# Mutating a nanobody against a DUF3127 domain-containing protein

The target was a DUF3127 domain-containing protein: MEIKGRVVANLGVQKGRSKAGNEWSKATVVVEYGDQYPKKIALDNMKNADSFGALEVGTEGTFHIEVESREFNGRWYTSVNCWKWETTQQAPAQPVQQPVYQQTQAPKDDMGDPLPF

The starting nanobody, numbered sequentially along its chain, was: QVQLVESGGGLVQAGGSLRLSCAVSGRTSNIAFMGWFRQAPGKEREFVAGIDVDWDVTYVADSAKGRFTISRDNAKNSVYLQMDSLKPEDTALYYCAAAKWPNYDDMDDPDEFQYWGQGTQVTVSS

Backbone model:
Amino acid sequence: MEIKGRVVANLGVQKGRSKAGNEWSKATVVVEYGDQYPKKIALDNMKNADSFGALEVGTEGTFHIEVESREFNGRWYTSVNCWKWETTQQAPAQPVQQPVYQQTQAPKDDMGDPLPF
Amino acid sequence: QVQLVESGGGLVQAGGSLRLSCAVSGRTSNIAFMGWFRQAPGKEREFVAGIDVDWDVTYVADSAKGRFTISRDNAKNSVYLQMDSLKPEDTALYYCAAAKWPNYDDMDDPDEFQYWGQGTQVTVSS
Repeated sequence: MEIKGRVVANLGVQKGRSKAGNEWSKATVVVEYGDQYPKKIALDNMKNADSFGALEVGTEGTFHIEVESREFNGRWYTSVNCWKWETTQQAPAQPVQQPVYQQTQAPKDDMGDPLPF
Repeated sequence: QVQLVESGGGLVQAGGSLRLSCAVSGRTSNIAFMGWFRQAPGKEREFVAGIDVDWDVTYVADSAKGRFTISRDNAKNSVYLQMDSLKPEDTALYYCAAAKWPNYDDMDDPDEFQYWGQGTQVTVSS
């Protein structure tokens, strides 16, 4: 499953250590996607956490995800795992100062604001 | 539920190699983390290696680091422990274990694992 979107938040790399000293890492990045009514989704990576957690806010890309839920103690927990990503930041064809994301559409119609009445 | 069956134990000379297998069957969709534990006579069960099911990220105890490798074969529903450069101190009963939810800070705590195999004996002679 793929999501094409823009990084709008980077929660950084969470790190921990088990009692016997085994280290783990998880990076979480929030991507905004969709055209007229954008949605936000938090994406996790535990295998390449340093690389995933280095993505800058404003980065556009394609994020390859796996969505899965597991039950524990009668509750269902959903994970959204981003196992691969491609940024669209290649040699840009447009000015570097241009916002990478311009698709935030308020509930109002792009055509219809405001009428005098 | 989930059933775990170990195989591949046996007697081996110091410096030798063994590959343990854990066949996983039953309702495996809820398993999030797999591990290998071992217990020597008179000792507590200790963590050897583990693997995260979603990421295939692996963890190895310091005593086995560089010598043991954990892996999975998704098509065979199996988890493996490749043990190289075996030492007499590696002599133990080896258990496969599975957890429904990974507590990464406690991945080495036997109490965090809900499913256990019966164990396979590994004996390393001098």

All structures and effects on binding described here were computed, not measured.

1. Adding A32S/V57T/Y104G to the starting nanobody was predicted to make binding far weaker. The binder's A32 had rested against target R70, V57 against target K47, and Y104 against target W24 and M46. The mutant could not be placed reliably, so its contacts were unknown. Glycine removed a whole ring from two hydrophobic partners, a plausible cause, although the three mutations were not separated. The starting design remained the current lead.

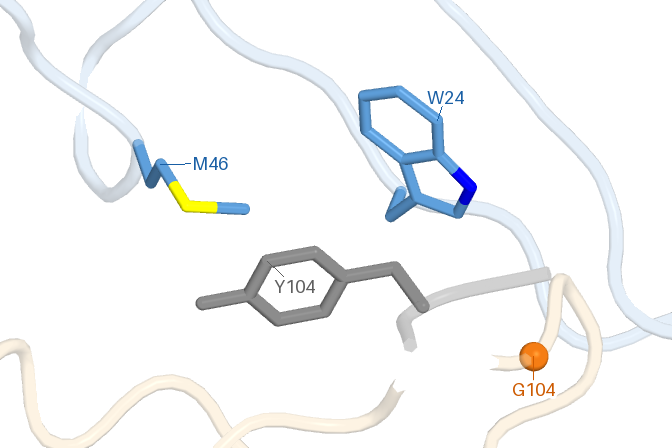
Y104G overlaid on the earlier pose near target W24 and M46, with the old side chain in gray, the new one in orange and target residues in blue. Dashes in these pictures mark polar contacts in a single prediction; the text goes by what most predictions agree on, which may be fewer bonds.

2. For Y59L/W101M, predicted affinity was diminished versus the current lead. In CDR2, leucine kept Y59's contact with target N22 but no longer reached W24. In CDR3, methionine kept W101's contacts with target F72 and Y77 but not R70. Elsewhere, binder W55 gained a hydrogen bond to target N81, and binder V57 met target M46. Both mutations took an aromatic ring away from aromatic partners, which may have outweighed those gains. Neither was kept.

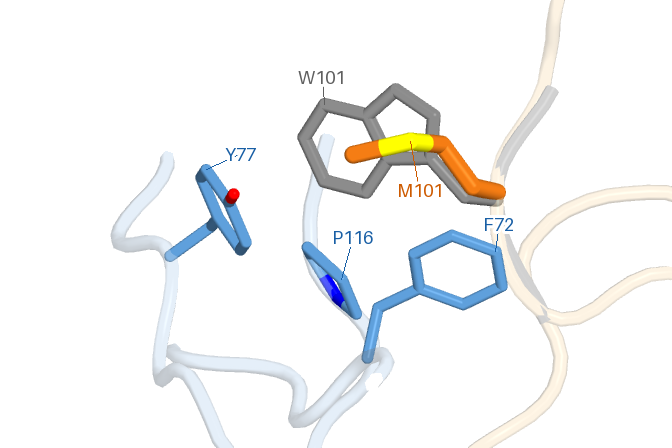
W101M near target F72 and Y77, with the old binder overlaid on the new pose.

3. With K100N/W101Y in place, modelled binding was stronger than for the current lead. Binder K100 had formed a salt bridge with target E71, whereas asparagine only grazed target R70, E71 and F72. Tyrosine at 101 lay against target F72 and Y77, giving up tryptophan's contact with R70. The smaller ring may have suited this aromatic pair, but the lost contacts did not explain a gain, and neither mutation could be credited alone. Both were carried forward.

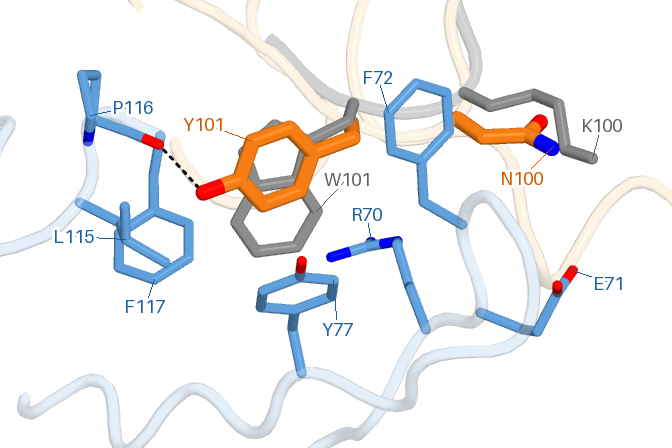
K100N/W101Y beside target R70, E71, F72 and Y77.

4. Adding T28V/W55Y/Y59W was expected to make binding tighter. Tyrosine at 55 kept tryptophan's contacts with target D44, M46 and N81, exchanged N45, K47, C82 and W83 for K26 and S79, and hydrogen-bonded to D44. Tryptophan at 59 retained target N22 and W24, reached M46 and hydrogen-bonded to the E23 backbone. Binder V28 merely brushed target R70, where threonine had made no steady contact. Nearby, target R70 lost binder A32 but bonded to the binder's S29 backbone, and binder D54 traded a hydrogen bond to target N81 for one to S79. A better fit of the two CDR2 rings was a reasonable inference, though no mutation was isolated. All three joined the current lead.

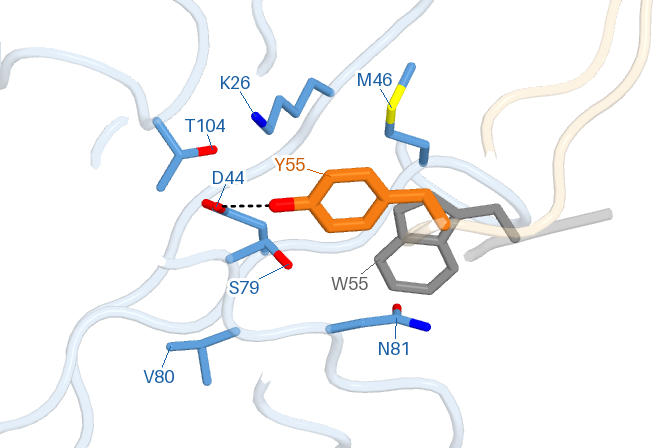
W55Y among target K26, D44, M46, S79 and N81.

5. For Y55A/P102G, computed affinity fell far below that of the current lead. Binder Y55 had covered target K26, D44, M46, S79 and N81, while binder P102 had no lasting partner. No dependable complex emerged for the mutant. Alanine was probably too small to fill the ring's place, and glycine may also have loosened CDR3. Both mutations were dropped.

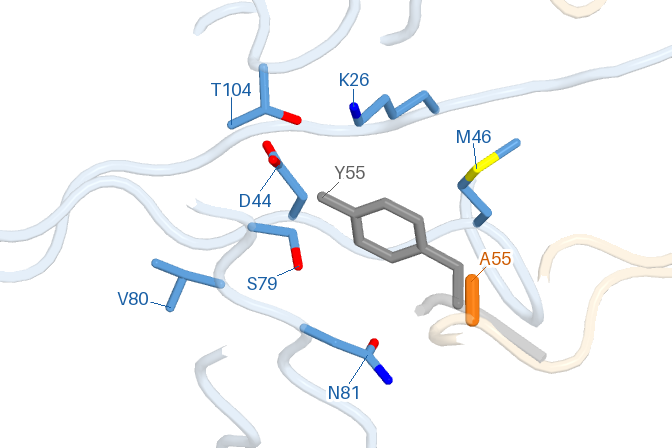
Y55A overlaid on the earlier pose among target K26, D44, M46, S79 and N81.

6. With M107L in place, predicted binding was about the same as for the current lead. Leucine leaned on target N22 just as methionine had, while binder D108 swapped a hydrogen bond to the target's A20 backbone for one to N22. A hydrophobic side chain of similar size apparently served equally well. The current lead kept M107.

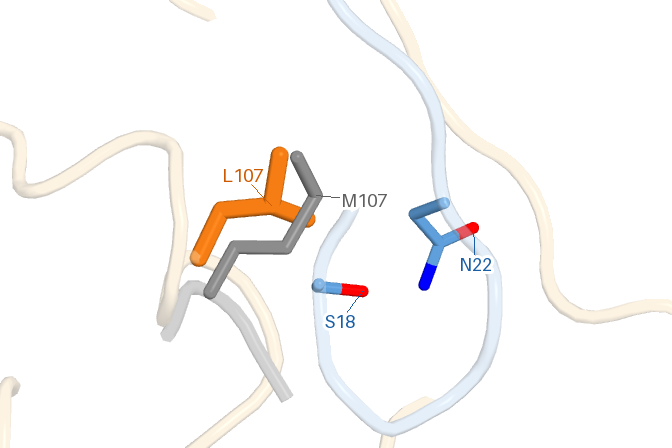
M107L beside target S18 and N22.

7. Adding D56V/D105N/D108V was predicted to weaken binding greatly. Binder D56 had formed a salt bridge with target K47. Binder D105 had hydrogen-bonded to target W24 and the R17 backbone, and binder D108 to target S18 and the backbone of K19 and A20. The mutant's placement was uncertain. Valine's side chain cannot form such bonds, and three negative charges vanished near basic target residues, so any of the changes could have contributed. None was retained.

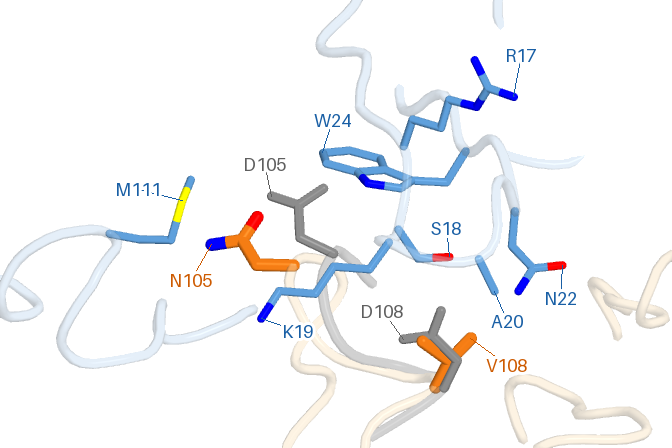
D105N/D108V overlaid on the earlier pose near target R17, S18, K19, A20 and W24.

8. For Y55F, modelled affinity stayed about level with the current lead. Phenylalanine preserved the contacts with target K26, D44, M46, S79 and N81 but, lacking a hydroxyl, lost the hydrogen bond to D44. This single mutation suggested that the ring's packing mattered more than that bond. Hydrogen bonds often add little because both partners must first give up bonds to water. Y55 stayed.

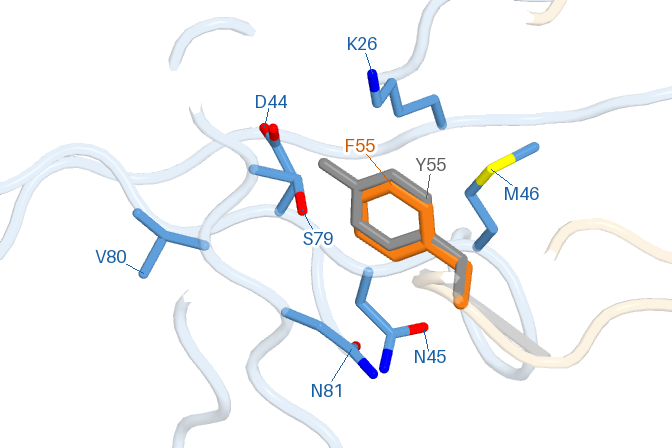
Y55F among target K26, D44, M46, S79 and N81.

9. With D105N/D108N in place, computed binding was far weaker than for the current lead. The aspartates had held target W24 and the R17 to A20 stretch, and no trustworthy arrangement was found without them. Asparagine has nearly the same shape but is neutral and accepts hydrogen bonds less strongly, so at least one carboxylate appeared important. Because binder D56 was intact here, changing this pair was enough for a large predicted loss. Both aspartates were kept.

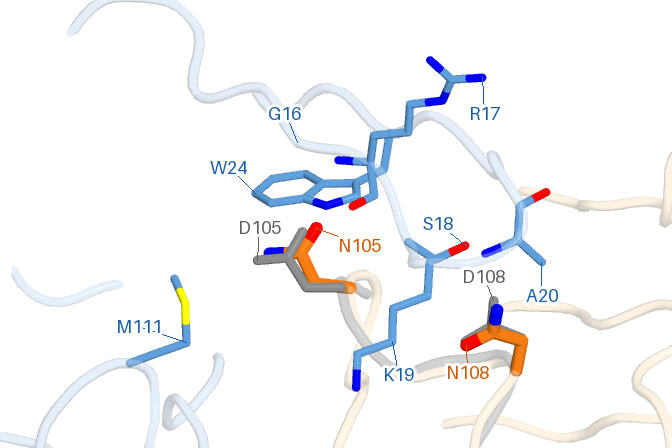
D105N/D108N overlaid on the earlier pose near target R17, S18, K19, A20 and W24.

10. Adding D54Y was expected to make binding weaker. Aspartate had formed a salt bridge with target R70 and hydrogen bonds with S79 and N81. Tyrosine spread over target E66, E68, S79 and N81 and bonded to the target backbone, but the salt bridge disappeared. Target R70 also lost its bonds to the backbone of binder S29 and I31 while meeting binder P102, and binder Y55 left target S79. The small acid may have held the arginine in position for CDR1, a role that extra bulk could not replace. D54 remained.

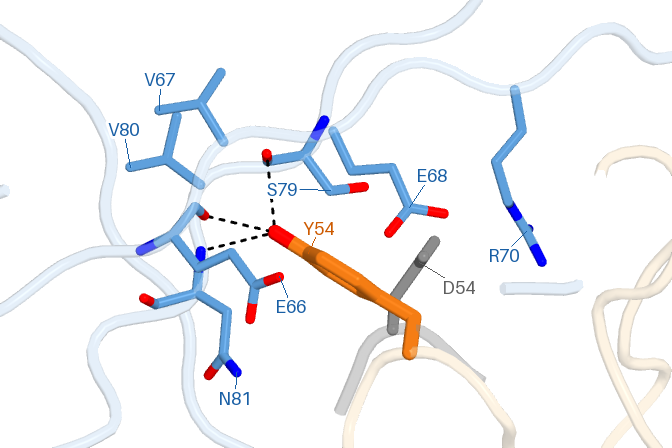
D54Y near target E66, E68, R70, S79 and N81.

11. For P102V, predicted affinity improved over the current lead. Neither proline nor valine touched the target consistently, so direct contacts did not explain the gain. Elsewhere, binder D54 settled against target E68, binder D108 gained a hydrogen bond to target N22, and binder N100 lost contact with target F72. Releasing proline's backbone constraint may have let CDR3 sit more comfortably. The mutation was carried forward.

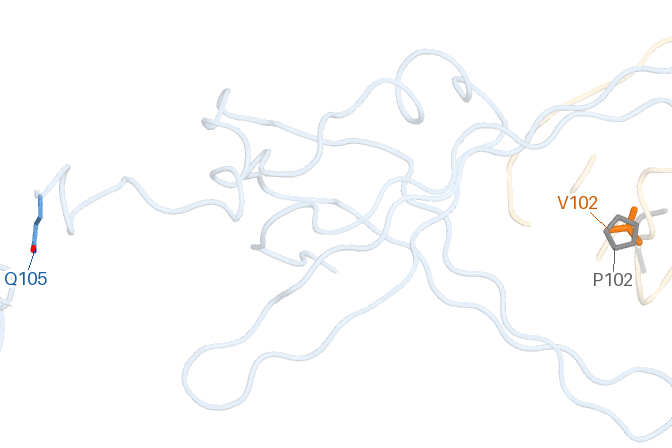
P102V shown with target Q105.

12. With Y55Q/D108Y in place, modelled binding was much weaker than for the current lead. Glutamine removed the ring lying against target K26, D44, M46, S79 and N81. Tyrosine replaced a compact acid that had bonded to target S18, N22 and the A20 backbone. The new contacts could not be established, and either change might have been responsible. Both were discarded.

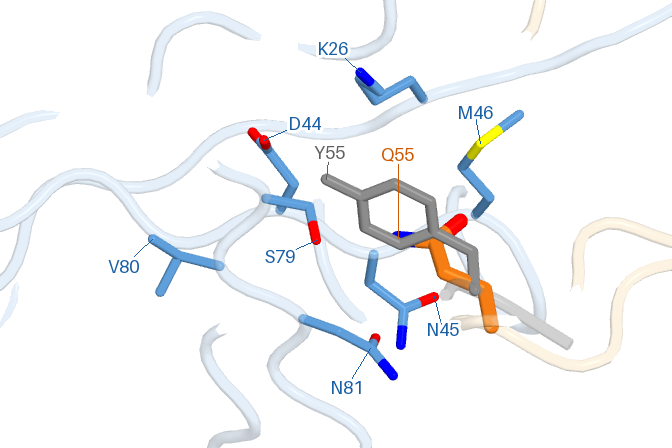
Y55Q overlaid on the earlier pose among target K26, D44, M46, S79 and N81.

13. Adding Y101L/D105I was predicted to make binding far weaker. Binder Y101 had rested on target F72 and Y77, while binder D105 had hydrogen-bonded to target W24 and, backbone to backbone, to K19. The mutant had no reliable bound structure. Losing both an aromatic ring and a charged hydrogen-bond acceptor offered a likely explanation, though their shares were unknown. The current lead was unchanged.

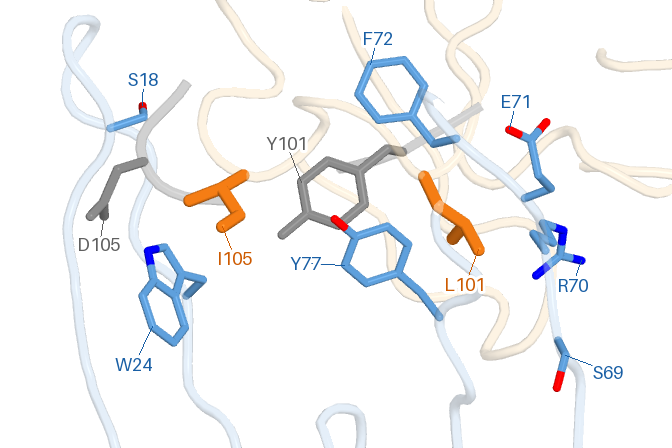
Y101L/D105I overlaid on the earlier pose near target S18, W24, F72 and Y77.

14. For Y101M/D106G/D108Y, computed affinity was sharply diminished versus the current lead. The mutations removed the ring facing target F72 and Y77, the acid paired with target K19, and the acid bonded to target S18, A20 and N22. Where this design would sit was unclear. The result was consistent with a preference for acidic CDR3 residues, but it singled out no position. None of the mutations was adopted.

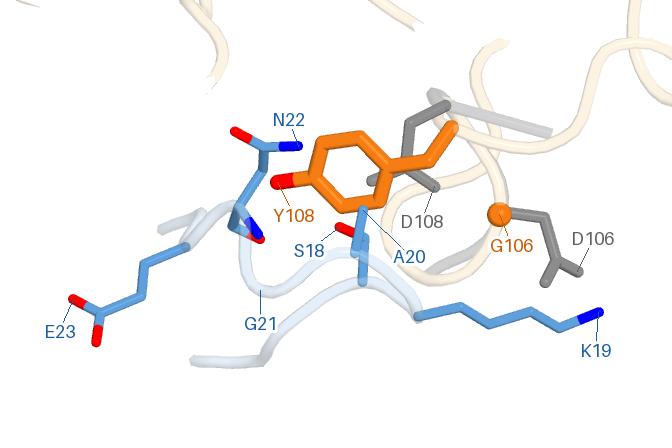
D106G/D108Y overlaid on the earlier pose near target S18, K19, A20 and N22.

15. With M107G in place, predicted binding was far weaker than for the current lead. Methionine had lain against target N22, whereas glycine made no steady contact and the binder shifted on the target. Since leucine had been tolerated, this position seemed to need some bulk, either for packing or to steady the loop carrying the neighbouring aspartates. M107 was retained.

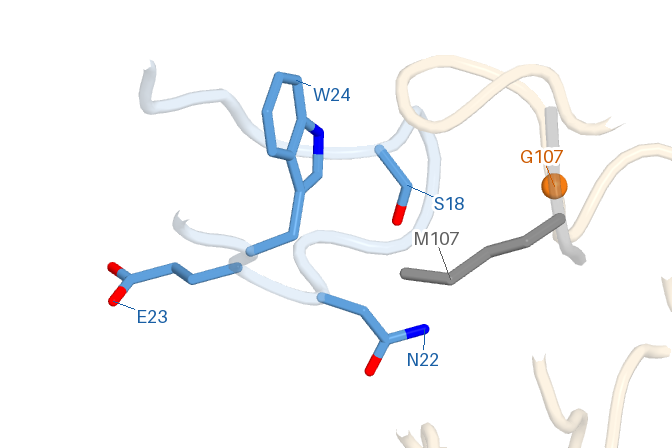
M107G near target S18, N22, E23 and W24.

The best overall was design 11, which carried T28V/W55Y/Y59W/K100N/W101Y/P102V. Its interface was modelled with confidence, and it was predicted to bind far better than the starting nanobody.

Its sequence was: QVQLVESGGGLVQAGGSLRLSCAVSGRVSNIAFMGWFRQAPGKEREFVAGIDVDYDVTWVADSAKGRFTISRDNAKNSVYLQMDSLKPEDTALYYCAAANYVNYDDMDDPDEFQYWGQGTQVTVSS

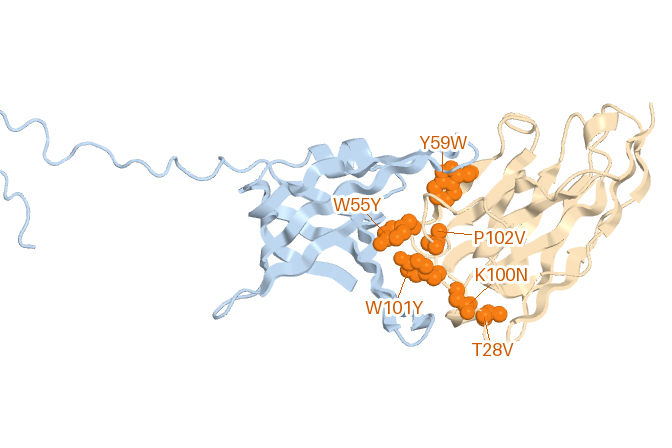
The whole final complex, with the target in pale blue, the binder in pale orange and side chains that differ from the start as orange spheres.

Against this target, the predictions favored aromatic packing combined with well-placed acids. Binder position 55 suited tyrosine or phenylalanine against the target patch around D44, M46 and N81. The best design also set W59 and Y104 against target W24 and M46, and Y101 against target F72 and Y77, although these positions were only changed alongside others. Aspartate was preferred to tyrosine at binder position 54, facing target R70. The binder's D105, D106 and D108 engaged the target's S18 to W24 segment, with the clearest support for 105 and 108 as a pair. Methionine or leucine served at binder position 107, and valine was favored over proline at 102. The predictions argued against removing the interface rings, neutralizing the CDR3 acids, putting a bulky neutral residue at 54, or trimming 107 to glycine.